Client: The target is a HIT family protein from Bacillales.

Target sequence: MTSCVFCKIVEGSLPSEKIYEDEHVVAFMNIMPVTKGHVLLIPKNHRENIYDMTEEEASNLFAVAPKIANILKEEFNPAGMNLLQNNGSHADQSVFHFHLHFIPRFDETDGYSSNWNPKVEEFTQDRIKEIAVQIRNRFGQE

Starting minibinder: MSPREEFYQALAKEWIEASRDPIDARNLAQILKKFSKEARDFILEYFKENALGVFKRHLRNMQ

Here is the predicted structure of the unmutated complex.
């Protein structure tokens, strides 16, 4: 898309610090990093998020992901790493072109944290079983 | 313009288009609160020049 910031990076009309590129994907440094080594990996084709990715595109992208992760691990020796991909603005998607974050983690001063509030009273074992049936039935309809 | 400022401008233009959807406008405003002060100030200034409902909500929420 001509208005998409990541399409402009792919085309070269917006500057970026690319660290990997092949026929299908490009990886570049996040310009607003939350930790040292914060990398983005994107498909070259404009796909808004996971709902628009083809199986082939997803395969090509994730084939590269371990390579990038291992390079970041070897270079910076982080204590861990989060791989994060957001779909929809409610889930913090701010650029509407599929992108996989690589967020090396070091300590409590990192500019990233995740918060989970398990809702075990709302999601009882019986409720979980019901939801699982609904999901399984969807696969049977395909 | 610096690479960051070019990014902020391109992002702001994309957000103006996306903010035509009221759900996206609300959600993007919440995302903007998580950005650095530099990014927020630059994007908000761009919104003042191109005024939308997202702009008004941002001004109220940033005070």

Consultant: Every structure and binding outcome here is a prediction from a modeled interface, and none is a measurement.

Client: What does R4F do to the binder?

Consultant: It is predicted to bind far more weakly than the starting design. R4, in helix 1, lies against target I31 and hydrogen bonds to its backbone. Phenylalanine offers a nonpolar surface but has no side-chain donor for that bond, which may be the problem. The variant has no reliable placement on the target, so its contacts are unknown.

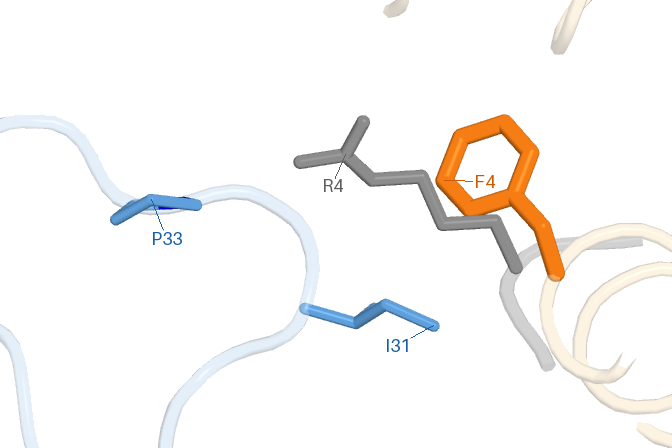
R4F near target I31 and P33, with the old side chain in gray, the new one in orange and target residues in blue. Here and below, any dashes link polar atoms that lie close in one sampled model; the text counts only contacts that most of the models share.

Client: How about R4G+I31M?

Consultant: The pair comes out far behind the start in the prediction. Glycine removes the side chain that holds target I31. The binder's own I31, in helix 2, rests against target D92 and S94, and methionine makes it longer and more flexible. No dependable complex emerges, and I cannot divide the blame between the replacements.

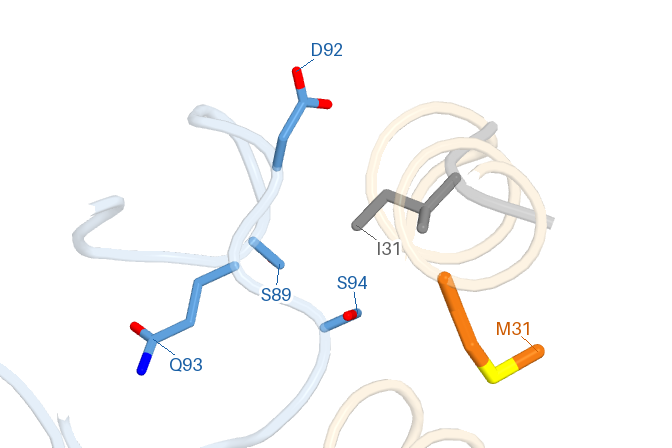
I31M near target S89, D92, Q93 and S94, with the variant overlaid on the earlier design's pose.

Client: What happens with A18G?

Consultant: Predicted affinity falls sharply. The methyl group of A18, in helix 1, meets the ring of target F96. Glycine gives up that group and tends to loosen helices. Either could matter, though the model cannot settle how this variant sits.

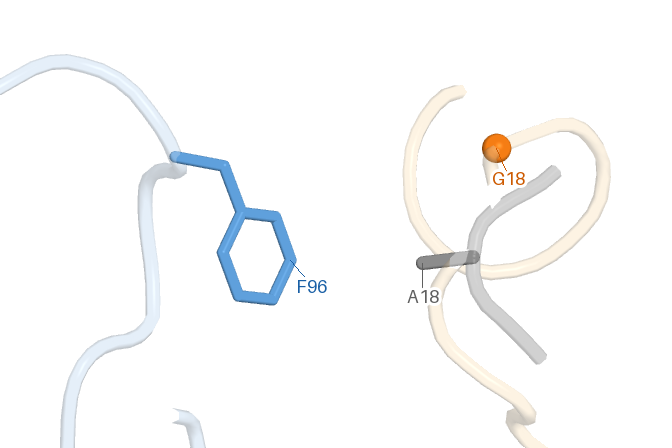
A18G beside target F96, with the variant overlaid on the earlier design's pose.

Client: And a larger residue there, A18Q?

Consultant: It is also far inferior to the start by the score. Glutamine puts a long polar side chain where alanine meets target F96, and no trustworthy arrangement results. Together with the glycine variant, this suggests a snug spot suited to a small nonpolar group.

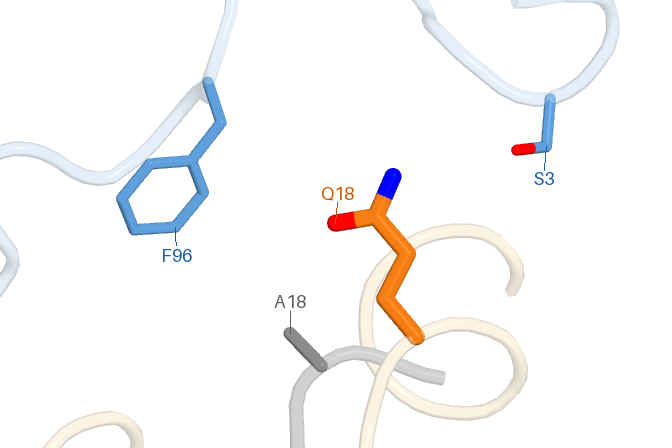
A18Q with target S3 and F96.

Client: What about F35R?

Consultant: That is predicted to be strongly deleterious. F35, in a binder loop, lies against target M32, a favorable pairing of an aromatic ring with methionine. A charged arginine probably suits that nonpolar patch poorly, but the variant's position is too uncertain to show its contacts.

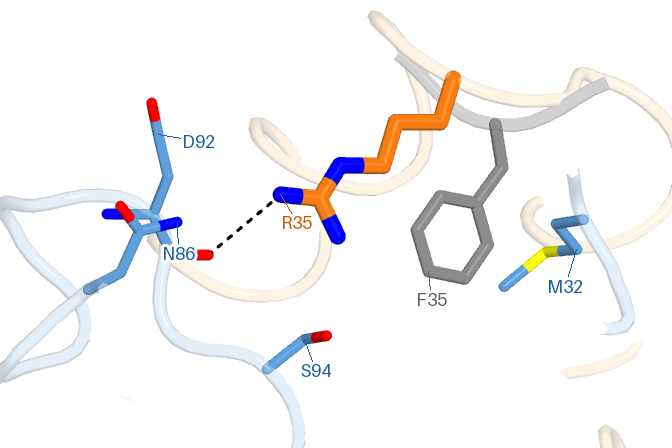
F35R with target M32, N86, D92 and S94.

Client: How does N27H fare?

Consultant: It is predicted to be neutral, so the starting design stays. N27, in helix 2, touches target S89 and H90 and hydrogen bonds to S89. Histidine keeps all this and adds hydrogen bonds to target H90, including its backbone, while binder L11 gains contact with target V5. The added contacts bring no clear advantage.

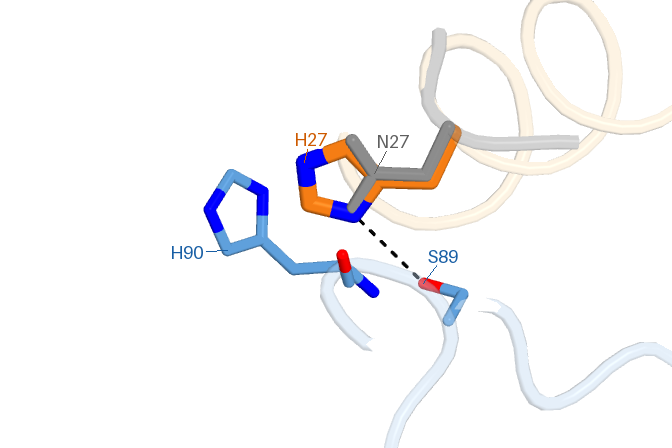
N27H beside target S89 and H90.

Client: What does K33L do?

Consultant: It is predicted to bind more tightly and becomes the best design so far. Neither lysine nor leucine at this helix 2 position makes a lasting contact with the target. Binder L11 gains contact with target V5, but that also happens with the neutral N27H, so the contacts do not explain the gain. Leucine may help stabilize the binder's helix.

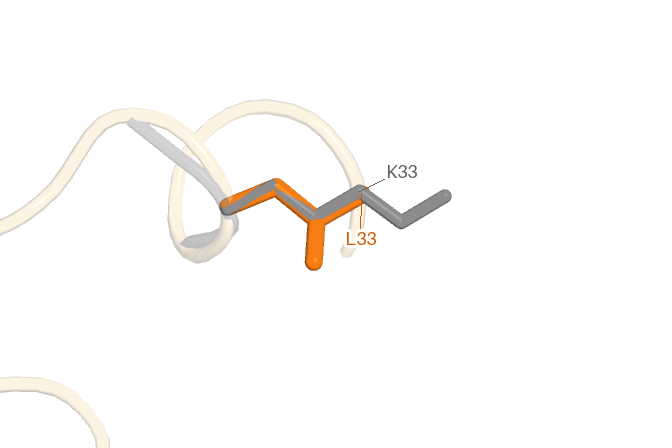
K33L, with no target residue close enough to be drawn.

Client: With L33 carried forward, what about D24E?

Consultant: Predicted affinity is about the same, and the replacement is not kept. Both acids at this helix 2 position hydrogen bond to target S89, so the serine seems reachable with either length. Binder L28 loses its contact with target F96, without an evident net cost.

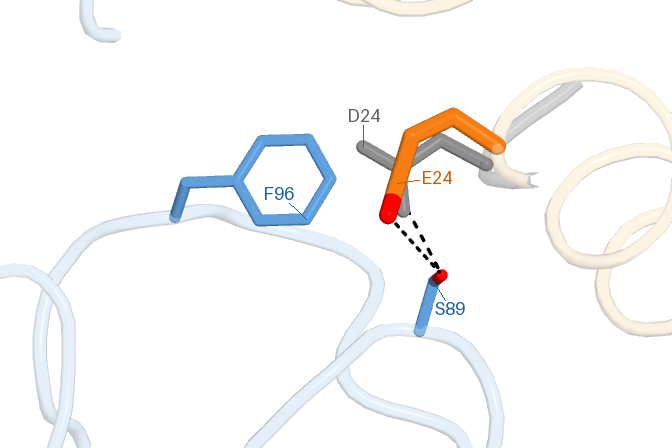
D24E with target S89 and F96.

Client: And P3A+N27R?

Consultant: This variant comes out far behind the K33L design in the prediction. P3, in helix 1, only grazes target P15 and I31, whereas N27 hydrogen bonds to target S89 and touches H90. Arginine may be too long for a site that accepts asparagine and histidine. However, there is no reliable complex to inspect, and neither replacement is tested alone.

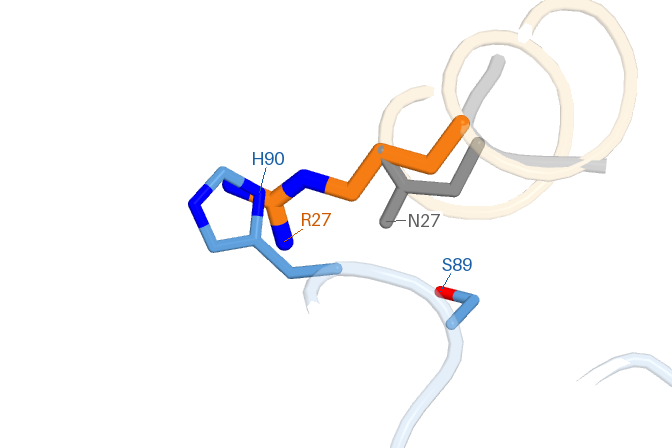
N27R beside target S89 and H90.

Client: What happens with R4L?

Consultant: Predicted binding is far weaker than for the best design so far, and the binder's placement is again uncertain. Leucine suits helices and could in principle lie against target I31, but its side chain cannot bond to that backbone. Phenylalanine and glycine share this limitation, which points to arginine's polar end as important.

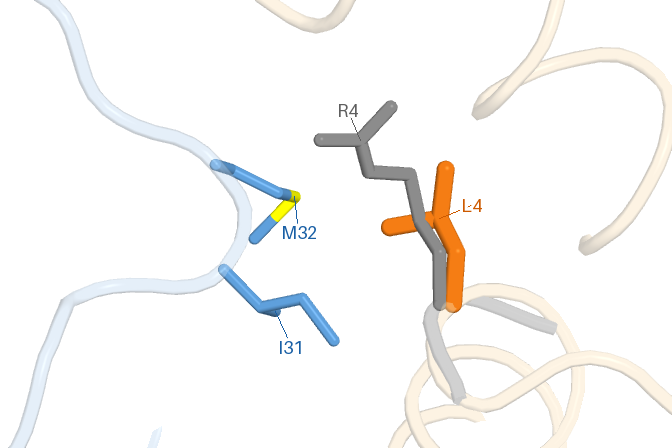
R4L near target I31 and M32.

Client: How about L28N?

Consultant: By the score, it is far inferior. L28, in helix 2, lies against target F96, while asparagine leaves that ring and only brushes target S89. Binder F7 also loses its contact with target M32, and binder L11 with target V5. Since D24E loses the L28 contact harmlessly, the damage here may come from a polar residue unsettling the wider hydrophobic packing.

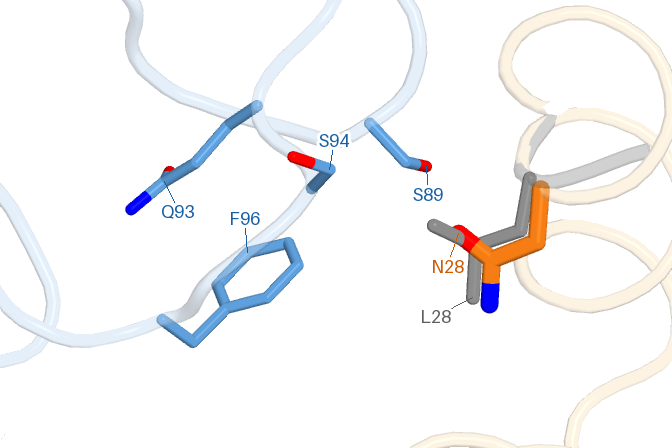
L28N with target S89, Q93, S94 and F96.

Client: What does E6L+K13E give?

Consultant: Predicted affinity rises, and both replacements join L33 in the best design so far. Both are in helix 1. Leucine keeps the contact that E6 makes with target P15, and its nonpolar side chain plausibly suits the proline ring better. K13 has no stable target contact, whereas E13 forms a salt bridge with target K8, exchanging a like charge for an opposite one. Either replacement, or both, could account for the gain.

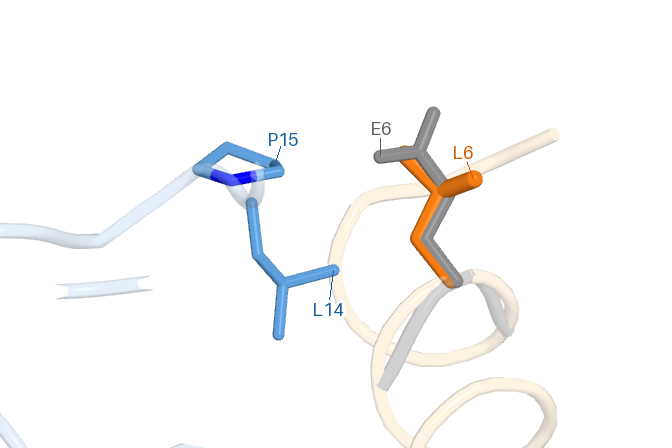
E6L beside target L14 and P15.

Client: On that design, what about F7Y?

Consultant: The prediction puts it level, so F7 stays. This helix 1 ring sits among target V5, F6, I31 and M32, and tyrosine touches the same residues. The hydrophobic patch appears to accept either ring, with no new hydrogen bond from the hydroxyl.

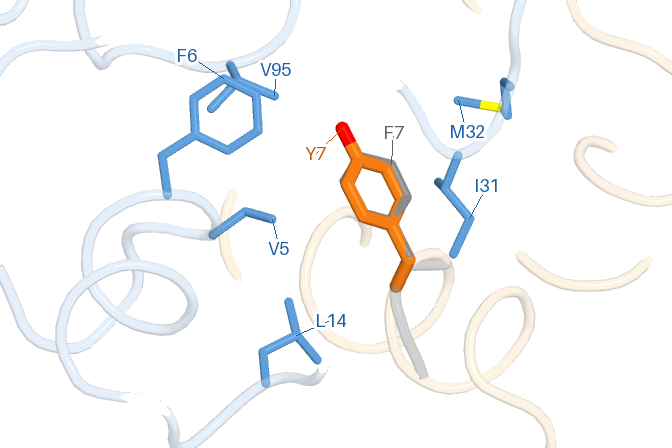
F7Y among target V5, F6, L14, I31, M32 and V95.

Client: How does H58F fare?

Consultant: It is predicted to be beneficial and is carried forward. Position 58, in helix 4, has no persistent target contact with either residue. Elsewhere, binder E14 stops packing against target F96 but keeps its hydrogen bond to that backbone. These contacts do not explain the improvement, though a more hydrophobic ring might support the binder's own fold.

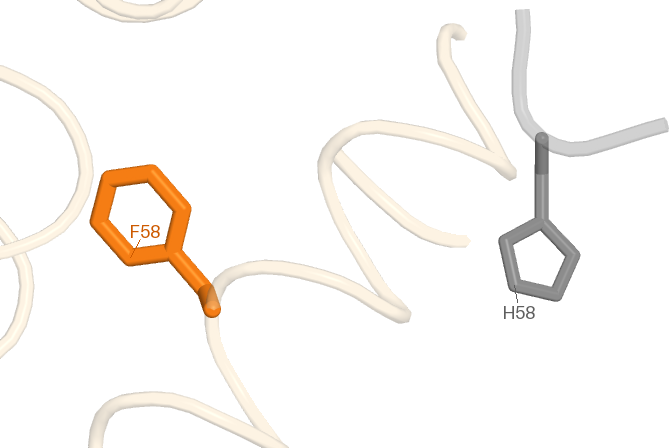
H58F, with the old binder overlaid on the new pose and no target residue close enough to be drawn.

Client: What about E17D?

Consultant: Predicted binding is essentially unchanged, and E17 is retained. The glutamate, in helix 1, only skims target S3, while the shorter aspartate hydrogen bonds to it. Competition from water, or aspartate's poorer fit in helices, may offset that bond.

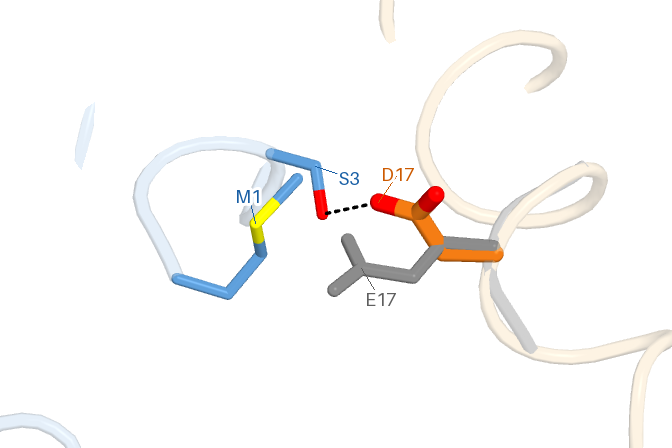
E17D near target M1 and S3.

Client: And P3Y?

Consultant: It is predicted to be neutral and is not adopted. Proline, near the start of helix 1, makes only glancing contact with target P15 and I31. Tyrosine rests more fully against target P15, but extra contact at this edge seems to add little.

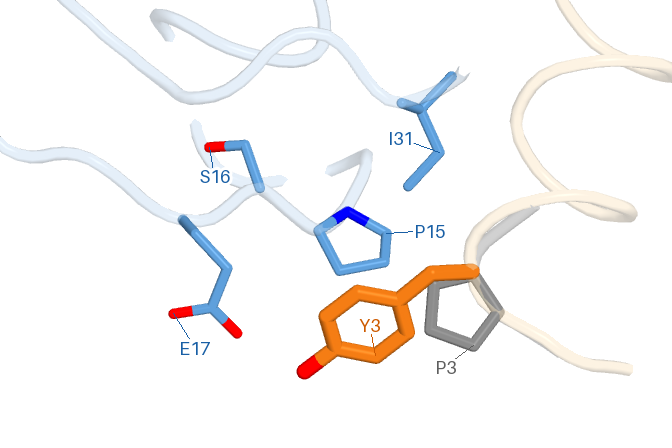
P3Y with target P15, S16, E17 and I31.

Client: Which design is best overall?

Consultant: The one carrying E6L+K13E+K33L+H58F. It is predicted to bind far more tightly than the start, and its interface is modeled with confidence.

Final sequence: MSPRELFYQALAEEWIEASRDPIDARNLAQILLKFSKEARDFILEYFKENALGVFKRFLRNMQ

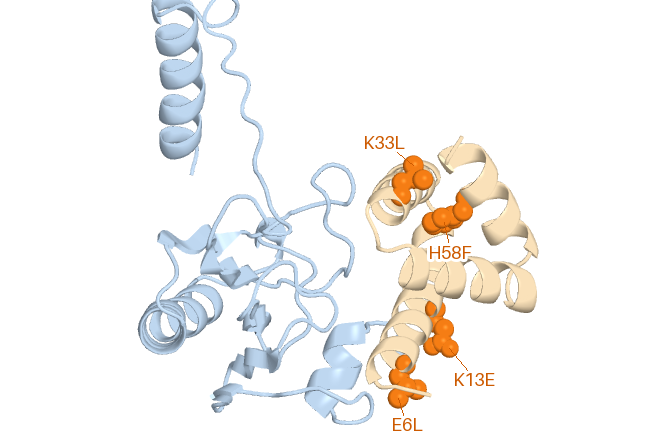
The whole final complex, with the target in pale blue, the binder in pale orange and side chains that differ from the start as orange spheres.

Client: What does this target want from a binder?

Consultant: The predictions favor hydrophobic contacts from helices 1 and 2 and a nearby loop, combined with hydrogen bonds to the target's backbone. The strongest evidence is for arginine at binder position 4 against target I31, a small alanine at 18 and a nonpolar leucine at 28 against target F96, and phenylalanine at 35 against target M32. Position 7 accepts phenylalanine or tyrosine. Binder E14 bonds to the backbone of target V5 and F96, and binder W15 to that of target S94, though no variant tests either.

Near target S89 and H90, the predictions accept aspartate or glutamate at binder position 24 and asparagine or histidine at 27. They favor binder L6 and E13 as a pair, facing target P15 and K8, and binder L33 and F58 away from the interface. They argue against removing R4, shrinking or enlarging A18, or putting polar or charged side chains at 28 and 35, and they do not reward every added contact.